# A nanobody against a DUF4192 family protein

The surface this nanobody covers on its target, a DUF4192 family protein from Actinomycetes, is built from helices. It mixes small alanines and glycines with larger hydrophobic side chains and both acidic and basic residues. Every complex described here is a computer model, and every outcome is a prediction drawn from such models, with nothing measured.

Target sequence: MPGAGWSADPGGWQMPRPVTYAEHVDQVTAWITSGDLDAAAAGLVAARRAGGGAGLRPLLEPVAGLPRPQLTALVHALLRQRRAHGGWPVDSVLGAVCPLLPPDLPPDLVAELLTFAVDSSYDLPVMTLAGLVAQQLRHGALPPAVLALMERRKRESLWLRELAASAAARAVR

Starting nanobody: QVQLQESGGGLVQPGGSLRLSCAASGSTSDIYAMGWYRQPPGKQREWVATIVEDVIIMYADSVKGRFAISRDNAKNTVYLQMNDLKPEDTAVYYCNAFGRFDESWGQGTQVTVSS

Predicted structure:
Amino acid sequence: MPGAGWSADPGGWQMPRPVTYAEHVDQVTAWITSGDLDAAAAGLVAARRAGGGAGLRPLLEPVAGLPRPQLTALVHALLRQRRAHGGWPVDSVLGAVCPLLPPDLPPDLVAELLTFAVDSSYDLPVMTLAGLVAQQLRHGALPPAVLALMERRKRESLWLRELAASAAARAVR
Amino acid sequence: QVQLQESGGGLVQPGGSLRLSCAASGSTSDIYAMGWYRQPPGKQREWVATIVEDVIIMYADSVKGRFAISRDNAKNTVYLQMNDLKPEDTAVYYCNAFGRFDESWGQGTQVTVSS
């Protein structure tokens, strides 16, 4: 929030100090609790940048408890951050959030996450995205848009090629 | 925390078969994928096969058509059926499991394919 930069000390305004990792965790938790998921997404990215080698678990504990509509909104907010800022901090946060997602995501969101994974230059875990596709298949056939994406891009990634082949084999059954 | 225990390794002639097992214990409710890697003598660990949610099955090109991965969810156990074994399949085979917050590895089981 805009007011976080000034001091409570009497006598005048001071230059804001950098927010610590612990303060980022507190801010993200508060935004998640209040339902401001755009602020939460920006906060997760800022916290990842500020944390250096700090683990992601404190940032993700409040995320793991979110109801599905809020988790979905958070992922959309993170994808907006990715489009605006691209690169390491956002891609790292997206990769860490994907394993927390429920099995019944909207098909267009699954397609967007797969597009992100293929386009990303950073270590988005292949298994987290395979997990999302597997859960879509468990609850029905993959949407045509997701299948088309996989077929278009499969030569760009061995795991995407194998994922597409496995999905096609299940459809015949 | 998840603990993984492999079994089923051993010495086998070329062309033979072995079945590896990997049992998961501990906090297993969050496991969504299990798989096998192997480390040949003097080489880096390499991926072999993965099963995701009992739905997606993926294999390395070197084992496709010869190896089959399966999972028994009631027992939290993954299996690797290895057929038509070749000397190149000699390695320590490691099971792994992917959970919501972590990745777990077994201690490994030796497979030796030799005349």

Residues are numbered sequentially along each chain, with no antibody numbering scheme. Changes are always in the binder, and the partners named for them belong to the target. Each variant is built on and compared with the parent, the top-ranked design at that point.

## The binder's CDR loops

The starting design cannot be placed reliably on the target, so its residues have no known partners. The first variant combines E53Y, I56V and M58L in CDR2 with F98G in CDR3. It ranks worse. Its placement is also uncertain, leaving no contacts to explain the result.

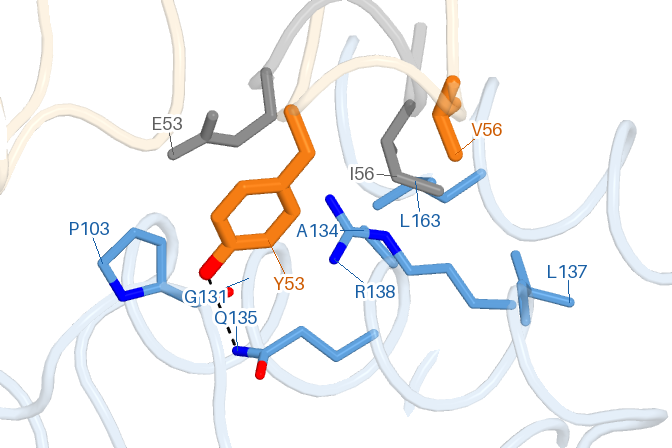
Binder changes I56V and E53Y near target A134, R138 and L163, with old side chains in gray, new ones in orange and target residues in blue. Only one of the repeated predictions is pictured each time, with dashes for its possible hydrogen bonds; the description keeps to bonds found in a majority of the models.

Next come D54Y, V55D, M58K and F98V, which shift an acid along CDR2, add a base and shrink an aromatic side chain. The result is a predicted loss. Again, no dependable complex emerges to show why.

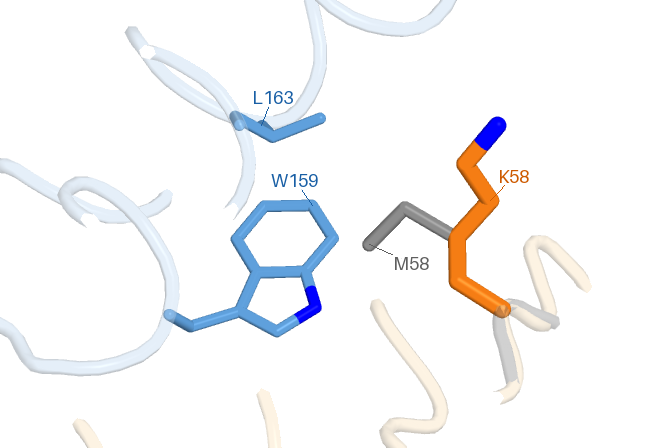
M58K near target W159 and L163, with the binders superimposed.

Y32H in CDR1 is then tried with E53Y, I56V and F98G. This combination is computed to be unfavorable, and its position stays unresolved. It shares three changes with the first variant, but none can be blamed individually.

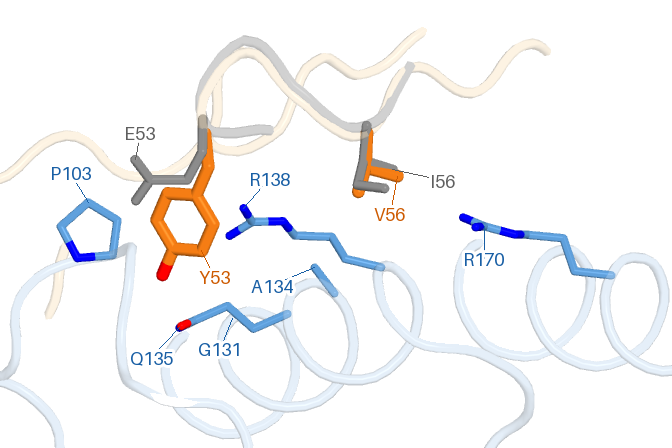
E53Y and I56V near target A134, Q135 and R138, with the binders superimposed.

V52T and Y59T put small, polar threonines in place of a valine and an aromatic ring in CDR2. The pair is predicted to diminish binding, with no trustworthy contacts to suggest a cause.

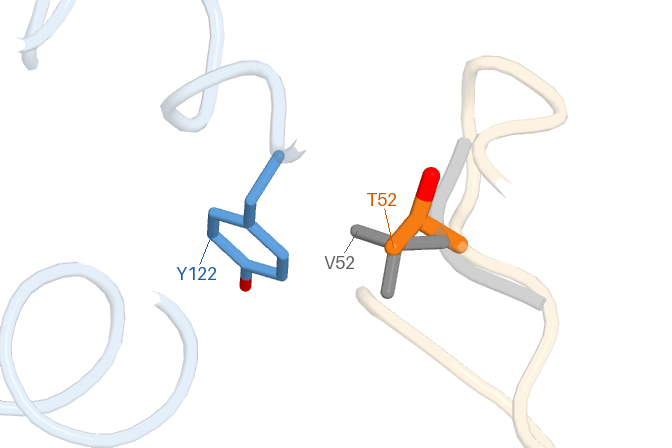
V52T near target Y122, with the binders superimposed.

The next variant enlarges a CDR2 side chain with V55I and rewrites CDR3 with F98W, R100I and L in place of the ring at 101, F101L. It ranks better and becomes the parent, now with a well-defined position on the target. I55 rests against target A134, R138 and R170 and makes a backbone hydrogen bond to R170. W98 lies on D123, L124 and M127, I100 on A96 and P99, and L101 on L56, R57 and L60.

These side chains plausibly help by covering nonpolar surface, which includes the hydrocarbon stems of arginines. Dropping R100 may also ease repulsion near target R57. The four changes arrive together, so the credit is shared.

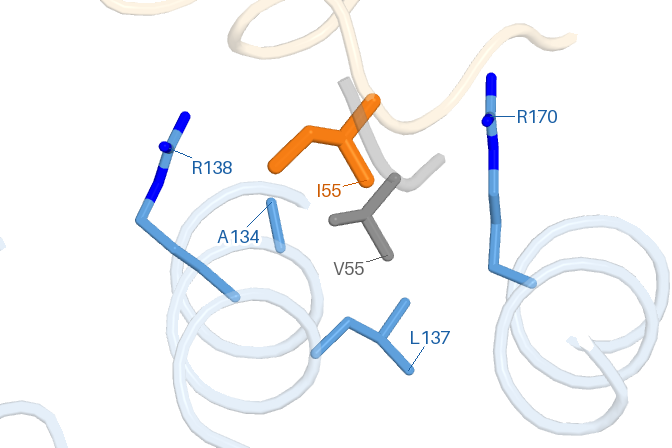
V55I beside target A134, L137, R138 and R170.

## CDR2 and the target helices bearing A134 and S166

I55V trims the side chain lying on target A134, R138 and R170, while Y59F removes the hydroxyl from a tyrosine that only grazes E162. The pair brings a predicted loss, and the binder's placement becomes uncertain. Valine may fill the space between the arginines less well, though Y59F could also contribute.

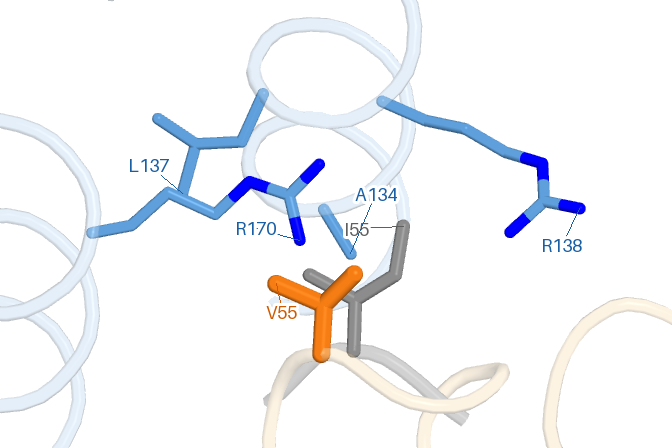
I55V beside target A134, L137, R138 and R170.

V52R puts a long, charged side chain where valine meets target A130, and I55L moves the branch point of the residue between R138 and R170. This variant ranks far worse and has no settled position. A spot against a helical alanine probably offers arginine little room or charge compensation, and leucine may fit differently from isoleucine.

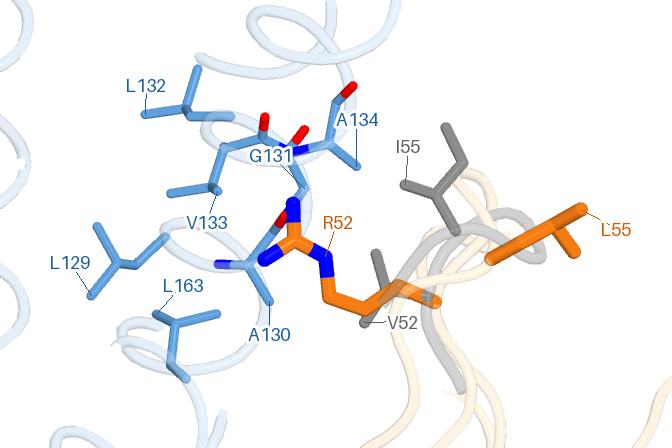
V52R and I55L near target A130, G131 and A134, with the binders superimposed.

Y32N, I56V, M58I and L101F alter four well-engaged residues. In the parent, Y32 contacts target P99, M127 and T128, and I56 sits among V133, A134, L137, L163 and S166. M58 lies along W159, E162 and L163, and L101 meets L56, R57 and L60. A large predicted loss follows, with no reliable complex. Three of the replacements remain hydrophobic, which suggests that size and shape matter too, although losing the Y32 ring could account for much of the drop.

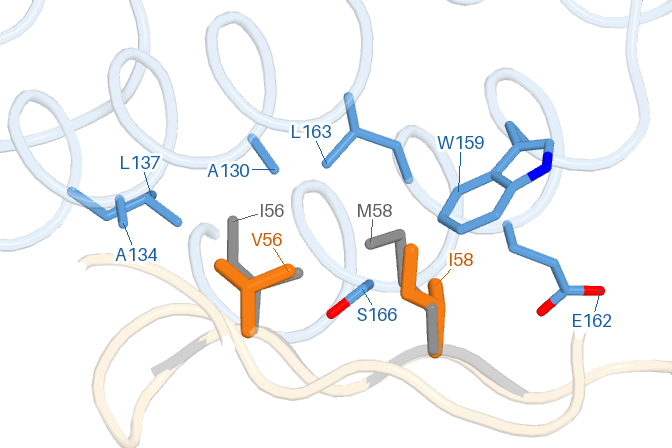
I56V and M58I near target L137, W159 and L163, with the binders superimposed.

The following variant carries D30S, D54L, I57V and Y59S. Binder D30 and Y59 only brush target R57 and E162, respectively, while D54 forms a salt bridge with R138 and I57 a backbone hydrogen bond to S166. The set is computed to be unfavorable. V57 keeps the hydrogen bond and S59 still skims E162, but S30 and L54 find no lasting partner. Elsewhere, I56 loses touch with target L137 and W98 with D123. The missing salt bridge and looser packing are both plausible causes.

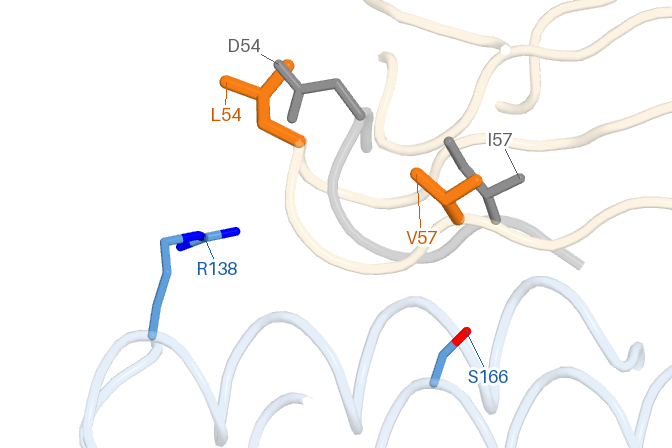
I57V and D54L with target S166 and R138.

V52I, M58N, I100Y and E103N come next. V52 contacts target A130, M58 lies over W159, E162 and L163, and I100 meets A96 and P99, while E103 has no consistent partner. The variant is predicted to diminish binding sharply and cannot be placed with confidence. Short, polar asparagine may leave the patch under M58 uncovered, and the larger residues at 52 and 100 may crowd their sites.

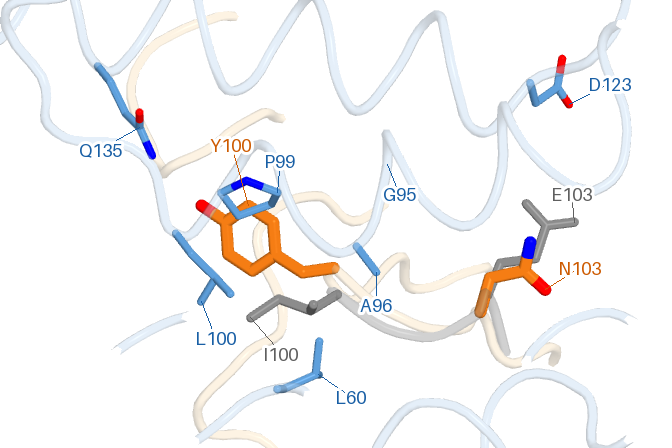
I100Y and E103N near target L60, A96, P99 and D123, with the binders superimposed.

T50M lengthens a residue that just reaches target M127 and W159, and I55K puts a positive charge in the spot bounded by A134, R138 and R170. This pair ranks far worse, with its placement in doubt. Lysine between two arginines is likely to be repelled, and methionine may be too bulky for position 50.

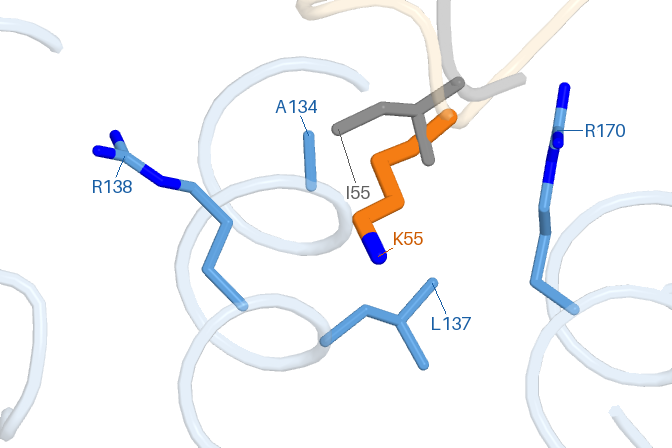
I55K beside target A134, L137, R138 and R170.

## CDR3, CDR2 and the surface around target D123

D30A removes an acid in glancing contact with target R57, and W98E replaces the ring covering D123, L124 and M127 with a carboxylate. The outcome is a large predicted loss, and no clear binding position survives. Because D30 contributes little contact, the likelier cause is a negative charge placed beside target D123.

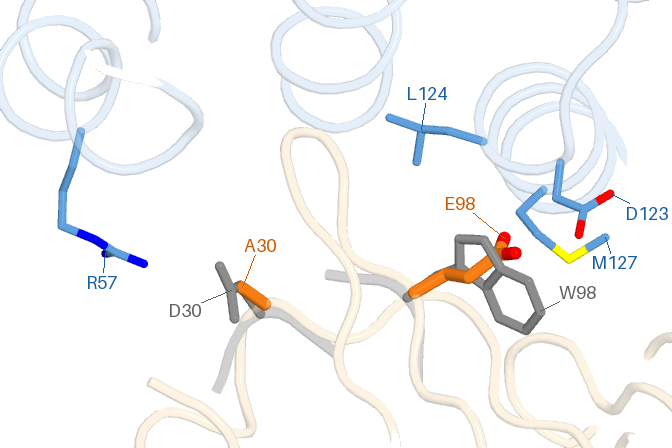
W98E and D30A with target R57, D123, L124 and M127, with the binders superimposed.

I55V and I56V shorten the CDR2 pair flanking target A134, while W98G removes the side chain over M127 and I100R restores arginine next to A96 and P99. The variant ranks worse and is not reliably placed. Thinner nonpolar coverage in both loops is a reasonable explanation.

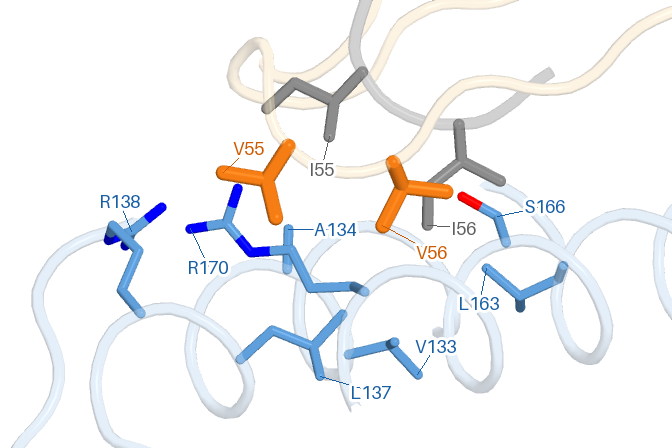
I56V and I55V among target A134, L137, R138, L163 and R170.

A33R, at a CDR1 position without a regular partner, joins I55V, W98G and L101F. Those three affect the contacts around target R138, M127 and L60, respectively. This set is computed to be unfavorable, and the complex is again uncertain. It undoes or removes three of the side chains that first gave a defined interface, so it reveals little about A33R itself.

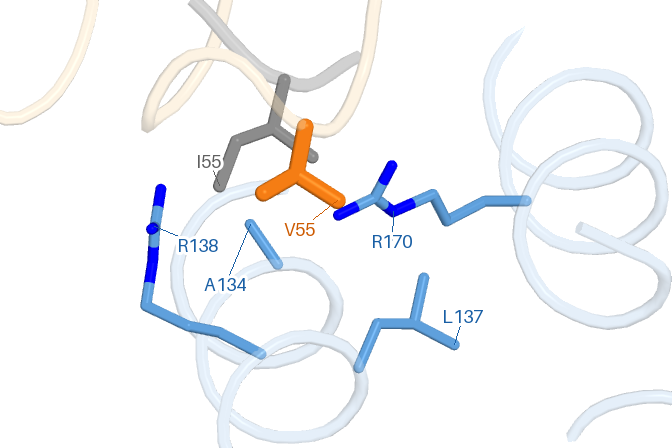
I55V with target A134, L137, R138 and R170.

Another variant combines E53H, M58K, I100S and L101S. E53 lightly touches target Q135 and R138, M58 covers part of W159, E162 and L163, and I100 and L101 lie against A96 and L60, among others. A steep loss is predicted, with no dependable placement. The serines probably give up CDR3's hydrophobic grip, while lysine brings a charge to a largely nonpolar patch.

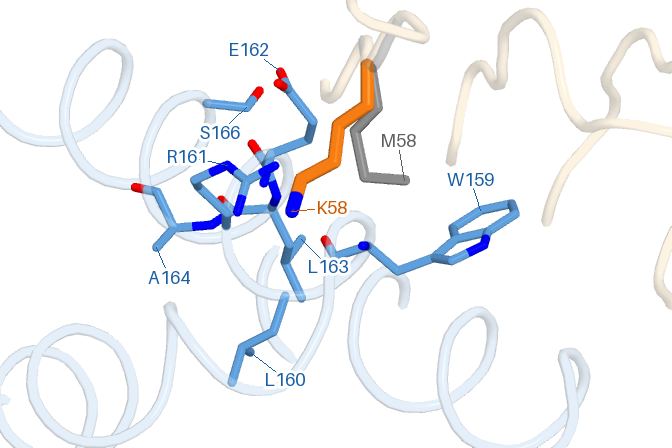
M58K near target W159, R161, E162 and L163, with the binders superimposed.

I55T makes the residue against target A134, R138 and R170 smaller and more polar, and W98F shrinks the ring on D123, L124 and M127. Together they are predicted to diminish binding, and the binder's position becomes unclear. Both likely bury less surface than the residues they replace.

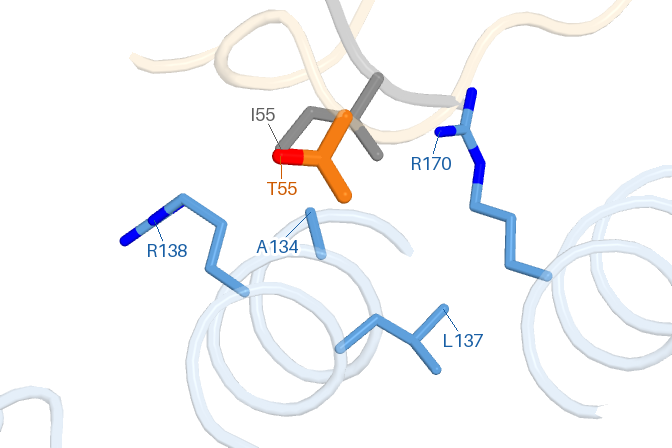
I55T beside target A134, L137, R138 and R170.

T50S takes a methyl group from the residue at the fringe of target M127 and W159, and W98K puts a flexible, basic side chain over D123, L124 and M127. The variant ranks far better and becomes the parent. S50 now sits against M127, and K98 keeps the tryptophan's partners while adding a salt bridge to D123. Binder Y37 also reaches D123. CDR2 rearranges its contacts: I55 gains target L137, I56 trades V133 and L137 for A167, and D54 loses its salt bridge to R138.

Lysine seems to suit this site because its stem can cover nonpolar surface while its tip pairs with the acid. That reading fits the large loss in the variant carrying W98E. Serine may also let the binder settle closer, and the two effects are not separated.

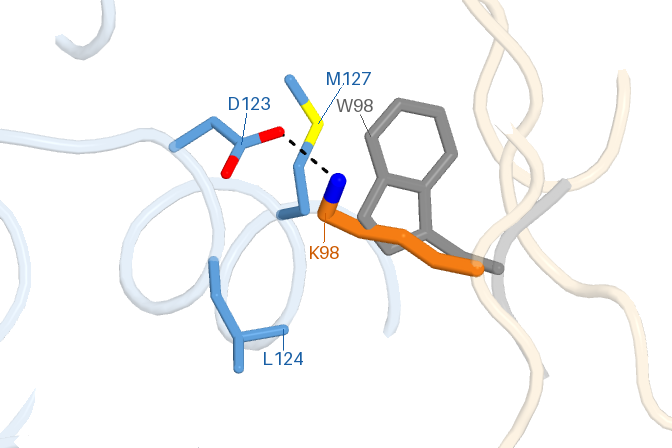
W98K against target D123, L124 and M127.

In this parent, Y59 makes a backbone hydrogen bond to target E162 and I100 rests on A96. Changing them with Y59H and I100Q leaves predicted binding essentially level, so the parent stays. H59 only skims E162, whereas Q100 contacts L60 and A96 and hydrogen-bonds to the A96 backbone. A gain at one position may offset a loss at the other, or both may be tolerant.

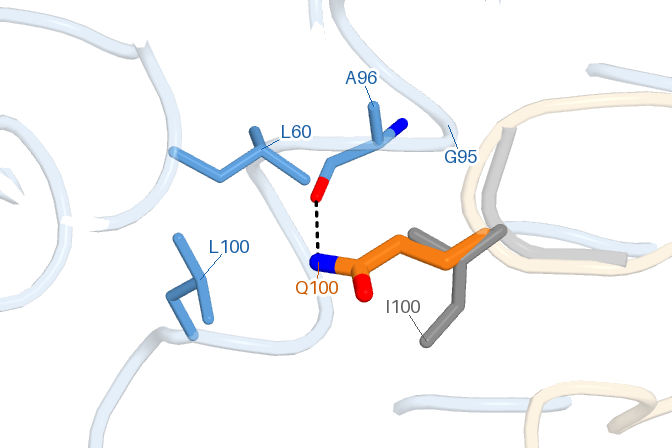
I100Q beside target L60, G95, A96 and L100.

## The whole interface

The best design carries T50S, V55I, F98K, R100I and F101L relative to the start. It ranks far better than the starting nanobody, and its modeled interface is well defined.

Final nanobody: QVQLQESGGGLVQPGGSLRLSCAASGSTSDIYAMGWYRQPPGKQREWVASIVEDIIIMYADSVKGRFAISRDNAKNTVYLQMNDLKPEDTAVYYCNAKGILDESWGQGTQVTVSS

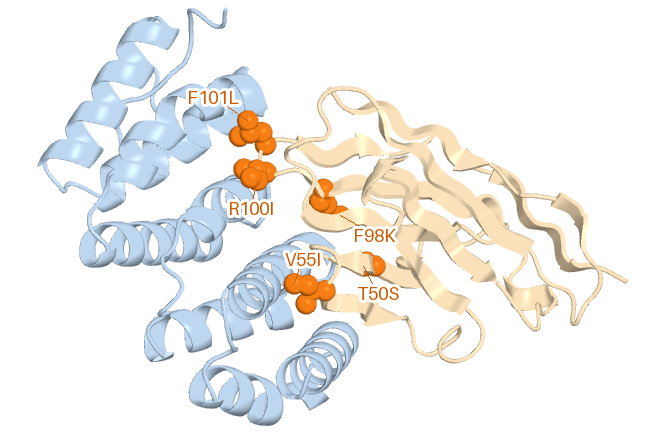
The final complex, with the target in pale blue, the binder in pale orange and side chains that differ from the start as orange spheres.

The predictions favor a hydrophobic CDR2 spread across the target's helices. Binder V52 meets target A130, I55 fits against A134, L137, R138 and R170, I56 reaches L163 and A167, and M58 spans M127, E162 and L163. Binder Y32 covers M127, and framework W47 lies on L158 and W159. In CDR3, they favor a long, basic residue at 98 for target D123, paired with a small serine at 50, and leucine at 101 against L56 and L60. Position 100 appears to accept isoleucine or glutamine.

Polar contacts surround this core in the model. Binder E53 pairs with target R138, D61 with R161, K64 with E162 and D102 with R48. Binder Y37 hydrogen-bonds to D123, and I57 and Y59 make backbone hydrogen bonds to S166 and E162. Like charges remain close where binder D61 approaches target E162 and binder E103 approaches D123.

The predictions argue against an acid at binder position 98, a base at 55, bulk at 50 or 52, and shrinking or polarizing the side chains at 55, 56, 58 and 101. Since every variant carries several changes, these preferences are inferences from combinations.